Mutating an antibody Fv against a bacterial carboxymuconolactone decarboxylase-like protein

The target, a bacterial carboxymuconolactone decarboxylase-like domain-containing protein: MKKKLPSRYEKFRKDFPAVMDAYEKLGKNCIGAGPLSKKECALVKLGIAVGAGHEGAVHAHTRRALEAGIKPSEIKHAVLMATTTIGFPRMMAALSWADDVLCKCECGCDSKK

The starting Fv: VH: QVQLQQSRAELARPGASVKMSCKASGYSLDDARIQWVKQRPGQALEWIGYIDAWDGETKNNQKFKDKATLTADKSSSTAYMQLSSLTSDDSAVYYCARRYELDIYWGQGTTLTVSS VL: DIVLTQSPAILSVTPGDSVSLSCRASQSIGEDLHWYQQRSHESPRLLITYASIRASGIPSRFSGNGSGTDFTLNINSVETEDFGMYFCQQDHNDIATFGGGTKLEIK

Predicted complex (target, then binder):
Amino acid sequence: MKKKLPSRYEKFRKDFPAVMDAYEKLGKNCIGAGPLSKKECALVKLGIAVGAGHEGAVHAHTRRALEAGIKPSEIKHAVLMATTTIGFPRMMAALSWADDVLCKCECGCDSKK
Amino acid sequence: QVQLQQSRAELARPGASVKMSCKASGYSLDDARIQWVKQRPGQALEWIGYIDAWDGETKNNQKFKDKATLTADKSSSTAYMQLSSLTSDDSAVYYCARRYELDIYWGQGTTLTVSS
Amino acid sequence: DIVLTQSPAILSVTPGDSVSLSCRASQSIGEDLHWYQQRSHESPRLLITYASIRASGIPSRFSGNGSGTDFTLNINSVETEDFGMYFCQQDHNDIATFGGGTKLEIK
Repeated sequence: MKKKLPSRYEKFRKDFPAVMDAYEKLGKNCIGAGPLSKKECALVKLGIAVGAGHEGAVHAHTRRALEAGIKPSEIKHAVLMATTTIGFPRMMAALSWADDVLCKCECGCDSKK
Repeated sequence: QVQLQQSRAELARPGASVKMSCKASGYSLDDARIQWVKQRPGQALEWIGYIDAWDGETKNNQKFKDKATLTADKSSSTAYMQLSSLTSDDSAVYYCARRYELDIYWGQGTTLTVSS
Repeated sequence: DIVLTQSPAILSVTPGDSVSLSCRASQSIGEDLHWYQQRSHESPRLLITYASIRASGIPSRFSGNGSGTDFTLNINSVETEDFGMYFCQQDHNDIATFGGGTKLEIK
């Protein structure tokens, strides 16, 4: 998160912690239910968020991917994979959302619109 | 803001065990990999291993495989490292660290002194 | 294990000098190279992650470049607070290693 202001996702977590706790537990059980590695699951969930066009979800899954050891270039590659499935304009929108997380402390990233 | 607060300095005898802690605040530990690093006085940093708080997976430097045991308690947002069969070579500062986005945050270090 | 060799071991400079610190990996690690500063009696501080990305709050006089096996940390116009130890670290396959360090000291 580049901005100090809470995202709608972070506000929802603060307002409804029990709901978010239950939701996160379900997500963890899904990740643990099969043979995919934690990194493979993180990339799959990022791709789903990109395809669904959910800005907050793309932010969240970009953060989780980084924390799982997935490199910024691999995250961008995963976003690019959506191009031939959801189209170039929607992929570019998702790339901009991933860049909100990936492009910290570099003025150039924020100034390009 | 991520903060990692480590337990206080330890003094131990050779052959004993010690368990030190690393408590996270600001963000949940549930999904984090907590790294552990050793530094003897005046020497380089030495990676011990990590624990993934998500599933308890650990990976260790082979040198520390029988020396260090890594655990985590999600409910208290605390990671632990137990050092066993202590010798004077284990006297060092031990750090925990974690990544958040593109940054890496370090604890303040726990000093272990092993003396007869 | 992937060995990181830092050179020089000691670099003596005057404030205002520009310097380059080298880190060489024993095999390709892509861009999975991170640079830390450690002042006396302090925890390490991340300067550069993924070879070239400055961490939050790091002055622009610090920059990094390289990929594969050869990496460089550049410090333009060294300031008095920059003296101390510099370490490189890789985590290419989730197994991390550190270089031996370069001491940046006042001439």

The site was largely helical and rich in lysine and arginine. The starting heavy chain reached from target K28, I31 and K38 across R63 to A68 and on to L102 and K104, while the light chain met target K39 and the loop around K71 and P72. Numbering is sequential along each chain, and a chain label covers the mutations after it until the next label. None of these antibodies was made or assayed, so every structure and outcome here is a prediction.

Design 1. The mutations were heavy-chain R99->N + light-chain D32->A. The arginine had grazed target L66 and E67, and the aspartate had rested against target K71. Predicted binding went down relative to the start. The complex could not be placed reliably, so there were no new contacts to read. Removing an acid beside a lysine may have cost something, but the arginine could equally have mattered.

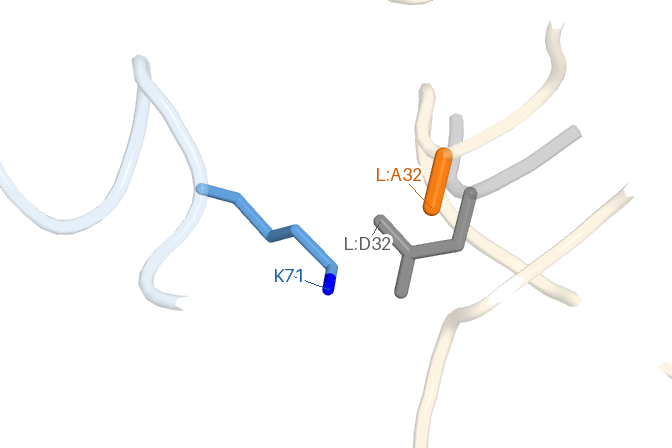
Light-chain D32->A beside target K71, with the old side chain gray, the new one orange and target residues blue. The close-ups each come from a single predicted structure, whose polar contacts are dashed; the discussion ignores those that don't recur across predictions.

Design 2. Light-chain D32->K was made alone, at the aspartate lying against target K71. With it, binding was likely to be poorer than for the starting design. No trustworthy pose emerged. The simplest inference is repulsion, since the mutation put a positive charge next to the target's own lysine.

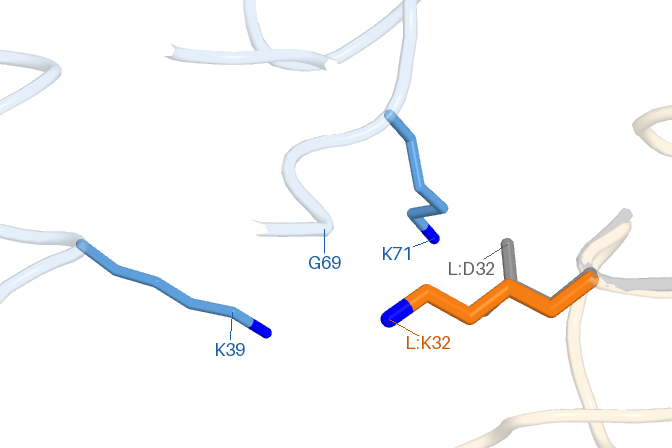
Light-chain D32->K, laid onto the earlier pose, with target K39, G69 and K71.

Design 3. This combined heavy-chain R99->F + Y100->S + L102->V + light-chain R54->G. In CDR-H3, the arginine had skimmed target L66 and E67, the tyrosine had lain on E67, and the leucine had nestled against target L66 and L102; the light-chain arginine had brushed target E106. The modelled interaction was undermined, and the binding mode became uncertain. Serine and valine are smaller than the residues they replaced, so lost packing is plausible, though no single mutation can be blamed.

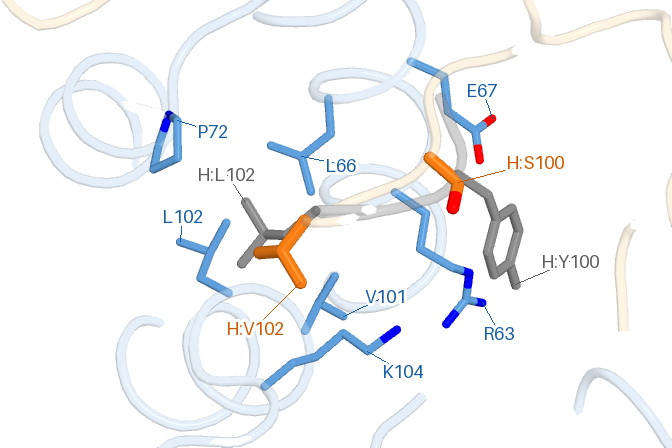
Heavy-chain L102->V and Y100->S, laid onto the earlier pose, with target R63, L66, E67 and L102.

Design 4. Next came heavy-chain D52->E + Y100->R + E101->D + L102->F. The aspartate had formed a salt bridge with target K38, and the glutamate had lain along target R63 while pairing with K104. The tyrosine had covered target E67, and the leucine target L66 and L102. For predicted binding, the set was detrimental, and it gave no dependable structure. Both acid swaps preserved charge but altered reach, which may matter for a salt bridge; the new arginine or the bulkier phenylalanine could also have been responsible.

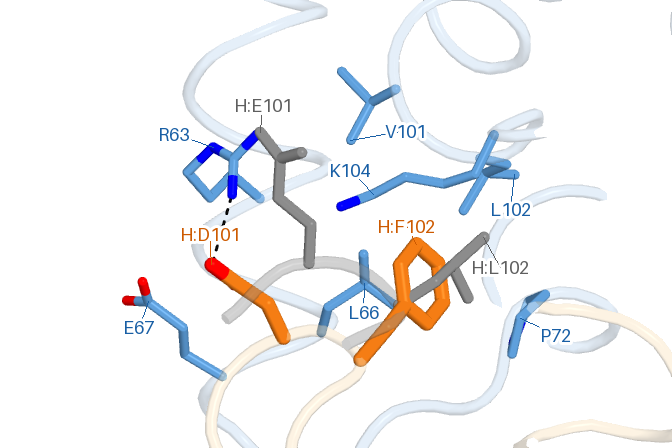
Heavy-chain E101->D and L102->F with target R63, L66, L102 and K104.

Design 5. Heavy-chain Y100->L + light-chain D32->N replaced the residues resting on target E67 and K71, respectively. The modelled complex appeared less stable than the starting one. Its geometry was too uncertain to interpret, and this design alone could not separate the loss of the aromatic ring from the loss of the charge.

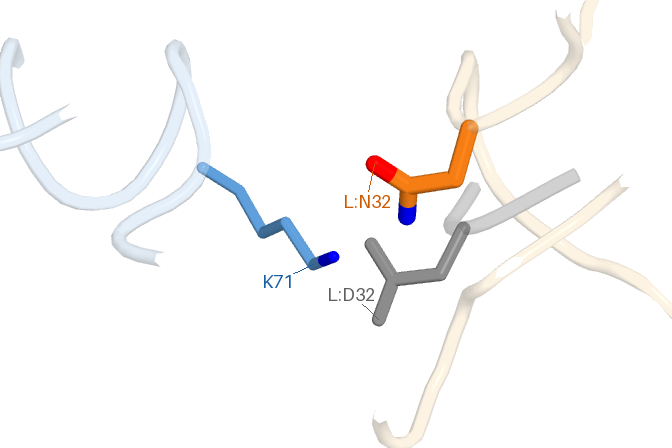
Light-chain D32->N beside target K71.

Design 6. The mutations were heavy-chain D52->Y + E101->G + light-chain Y50->V + I53->V. The two acids had paired with target K38 and K104, the glutamate also lying on R63. The tyrosine had covered target K71 and P72, while the isoleucine had no persistent contact. Predicted binding fell, with no reliable placement of the Fv. Giving up the salt bridges and an aromatic surface together was probably too much, and the starting design remained the best design so far.

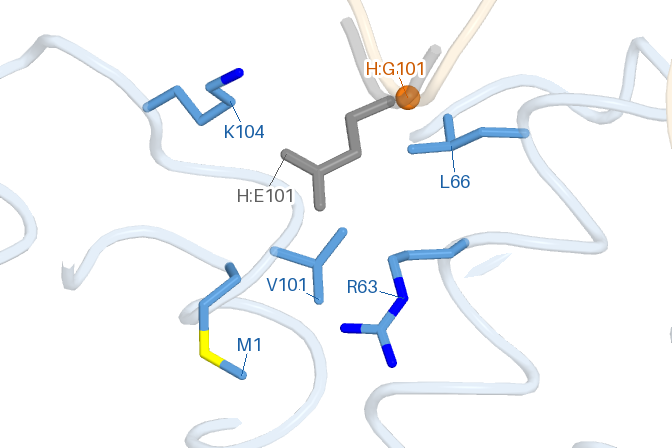
Heavy-chain E101->G, laid onto the earlier pose, with target R63, V101 and K104.

Design 7. Heavy-chain W54->M changed the CDR-H2 tryptophan that had spread across target K28, I31 and K38. With this mutation, binding was likely to be better, and it was carried forward. The methionine kept the contact with target I31, and the pose shifted. Heavy-chain D55 and E57 gained salt bridges to target K38, and heavy-chain Y100 settled on target R63. A slim, flexible side chain may have satisfied the isoleucine while letting the neighbouring acids approach the lysine.

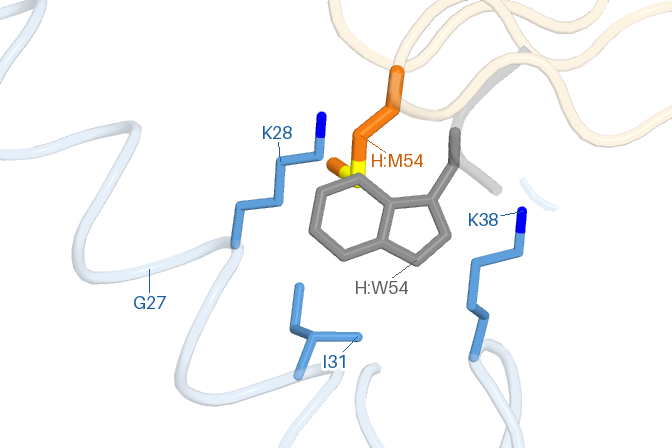
Heavy-chain W54->M with target K28, I31 and K38.

Design 8. Heavy-chain E101->Y replaced a glutamate that now lay against target R63 and V101, formed salt bridges with R63 and K104, and made a backbone hydrogen bond to E67. The predicted interaction was undermined relative to design 7, and no credible pose remained. As a lone mutation, it tied the loss to this position. Tyrosine offers surface but no negative charge, and it probably could not substitute for an acid between basic residues.

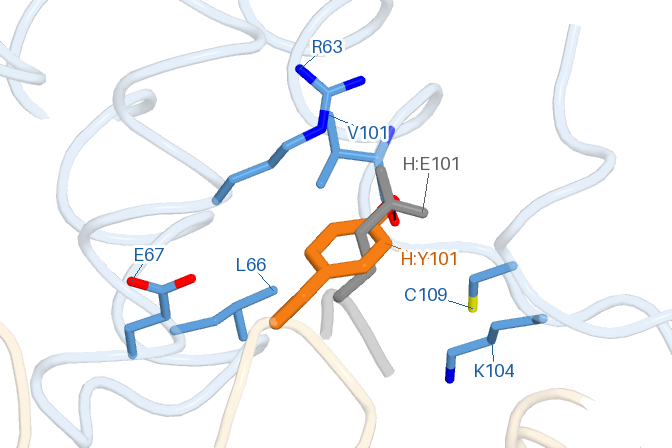
Heavy-chain E101->Y with target R63, E67, V101 and K104.

Design 9. This design carried heavy-chain R33->Y + L102->G + light-chain D32->L + Y50->N. The arginine had hydrogen-bonded to the backbone of target A68, despite sitting near the like charge of K39, and the leucine had contacted target L66 and L102. The aspartate had paired with target K71, and the tyrosine had covered K71 and P72. The combination was strongly detrimental to predicted binding, and the Fv found no convincing position. Polar and nonpolar contacts were stripped from both chains at once, so their individual costs are unknown.

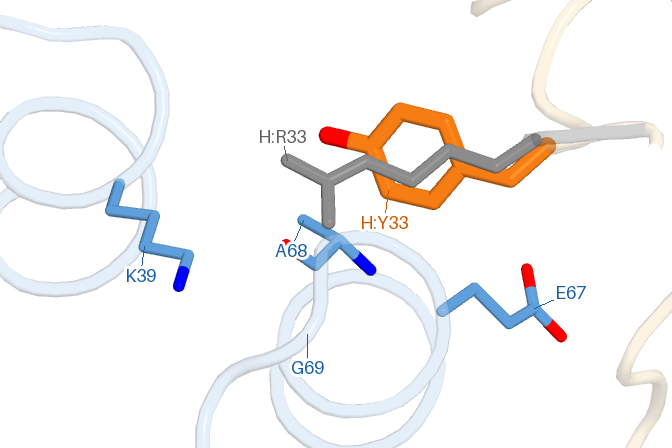
Heavy-chain R33->Y, laid onto the earlier pose, with target K39, A68 and G69.

Design 10. Heavy-chain D31->N + G56->D altered an aspartate salt-bridged to target R64 and a glycine with no lasting contact. The modelled complex appeared more stable than design 7, and this became the best design so far. The asparagine only brushed target R64 and E67, and the new aspartate made no consistent contact. The contacts do not explain the gain, nor show which mutation produced it.

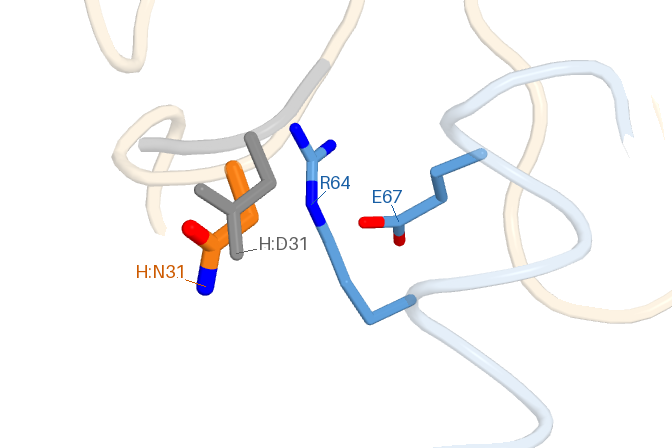
Heavy-chain D31->N with target R64 and E67.

Design 11. Light-chain D32->N was tried alone, at the aspartate that lay against target K71 and formed a salt bridge with it. Predicted binding was essentially flat, so design 10 was retained. The asparagine only grazed the lysine, but light-chain E31 came to rest on it and hydrogen-bonded to target S73, perhaps compensating. The charge at light-chain position 32 therefore looked dispensable here. That casts suspicion on heavy-chain Y100->L in design 5, although the background was different.

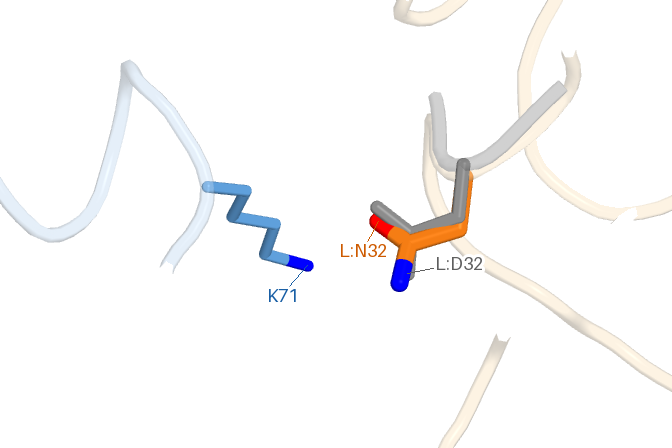
Light-chain D32->N with target K71.

Design 12. The mutations were heavy-chain N31->M + M54->W + D56->G + light-chain A55->G. The asparagine had skimmed target R64 and E67, and the methionine had by now been resting on target I31 and K38; the other two had no regular contact. Binding was likely to be poorer than for design 10. The new methionine lay on target R64, and the restored tryptophan again covered K28, I31 and K38. Broader contact did not bring a better prediction. This agrees with design 7 in disfavouring the tryptophan, though the other mutations may have contributed.

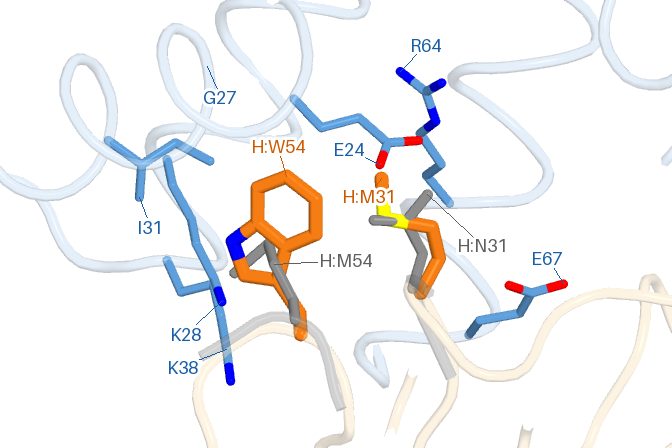
Heavy-chain M54->W and N31->M with target K28, I31, K38 and R64.

Design 13. Here the set was heavy-chain A32->S + R33->G + R99->Y + light-chain R54->T. Heavy-chain R33 had leaned on target A68 and hydrogen-bonded to its backbone, and heavy-chain R99 had lain against target L66; the remaining two made no sustained contact. The computed interaction was severely undermined, leaving no interpretable pose. Both large losses, here and in design 9, involved heavy-chain R33. That suggests its backbone hydrogen bond matters, but it was never mutated alone.

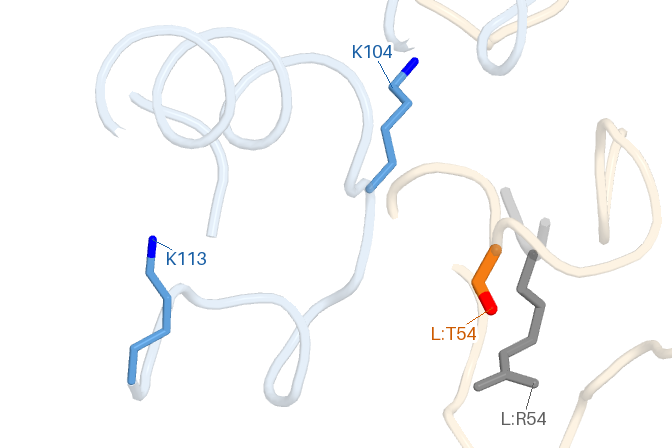
Light-chain R54->T with target K104 and K113.

Design 14. Light-chain G30->E + I53->L changed a glycine with no steady partner and an isoleucine that just reached target P72. The pair was beneficial for predicted binding and replaced design 10 as the best design so far. The new glutamate formed a salt bridge with target K71, and the leucine sat against P72. Light-chain E31 also lay on target K71, paired with its charge and hydrogen-bonded to S73. Either more acid around the lysine or a closer fit on the proline could account for the gain.

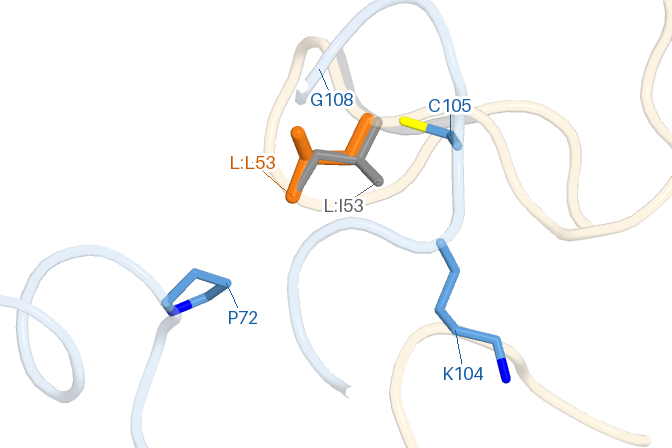
Light-chain I53->L with target P72, K104 and C105.

Design 15. Heavy-chain D30->N + light-chain A55->G replaced an aspartate that now paired with target R13 but sat near the like-charged E24, and an alanine without a stable contact. The modelled complex appeared about as stable as design 14, which was kept. The asparagine hydrogen-bonded to target E24. Losing the salt bridge may have been balanced by turning a repulsion into a hydrogen bond.

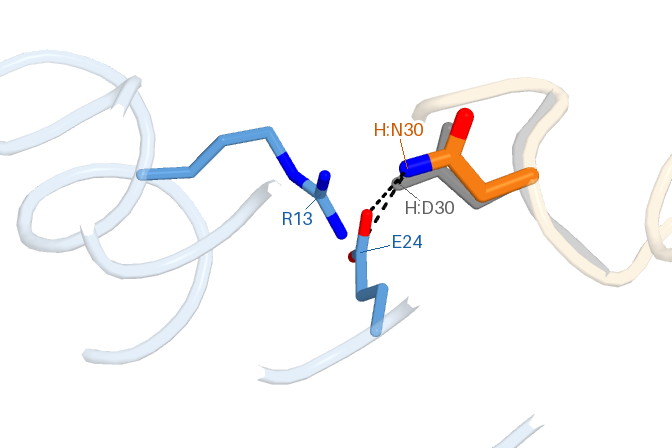
Heavy-chain D30->N with target R13 and E24.

Design 16. This combined heavy-chain D30->N + light-chain L53->Y + R54->M + A96->S. The aspartate had lain between target R13 and E24, the leucine on target P72 and the arginine on target C107, while the alanine had no fixed partner. Predicted binding went up relative to design 14, and all four mutations were kept. The asparagine again hydrogen-bonded to target E24. The tyrosine stayed on target P72 and added a hydrogen bond to K76, the methionine lay against target E106, and the serine made no lasting contact. Light-chain E31 lost its salt bridge to target K71, and heavy-chain R33 sat close to target K39. Since design 15 had been neutral, the CDR-L2 mutations are the likelier source of the gain, though neither was isolated.

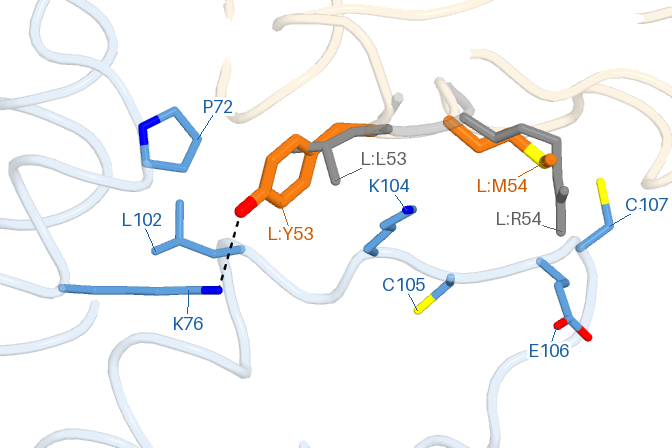
Light-chain L53->Y and R54->M with target P72, K76, E106 and C107.

Design 16 was the best overall, with a confidently modelled interface and far better predicted binding than the start. It carried heavy-chain D30->N + D31->N + W54->M + G56->D + light-chain G30->E + I53->Y + R54->M + A96->S.

Its sequence: VH: QVQLQQSRAELARPGASVKMSCKASGYSLNNARIQWVKQRPGQALEWIGYIDAMDDETKNNQKFKDKATLTADKSSSTAYMQLSSLTSDDSAVYYCARRYELDIYWGQGTTLTVSS VL: DIVLTQSPAILSVTPGDSVSLSCRASQSIEEDLHWYQQRSHESPRLLITYASYMASGIPSRFSGNGSGTDFTLNINSVETEDFGMYFCQQDHNDISTFGGGTKLEIK

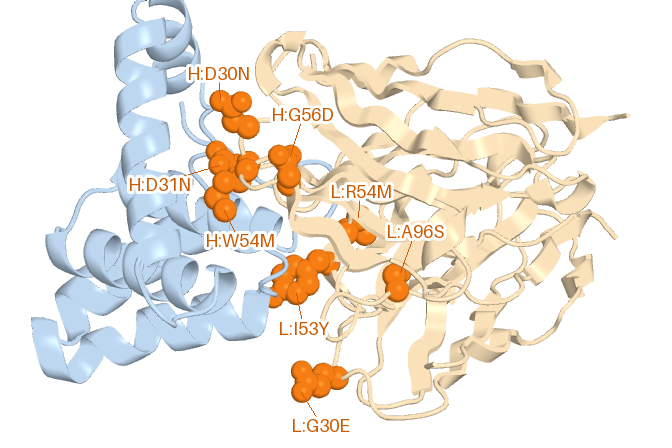
The whole final complex, with the target pale blue, the binder pale orange and the side chains that differ from the start as orange spheres.

The predictions favor acids placed around this target's basic side chains: heavy-chain D52, D55 and E57 at K38, heavy-chain E101 at R63, light-chain E30 and D32 at K71, and light-chain D94 at K39. Not every charge needed pairing, since asparagine served at heavy-chain positions 30 and 31 and was tolerated at light-chain position 32.

Between those charges, the models favor fitted packing: methionine at heavy-chain position 54 on target I31, heavy-chain Y100 on target R63, heavy-chain L102 on target L66 and L102, and light-chain Y50 and Y53 around target P72. They also favor keeping heavy-chain R33 on the backbone of target A68 and heavy-chain R99 against target L66. The evidence for most of these comes from combined mutations. The clearest things to avoid, each predicted from a single mutation, are lysine at light-chain position 32, tyrosine in place of heavy-chain E101, and tryptophan at heavy-chain position 54.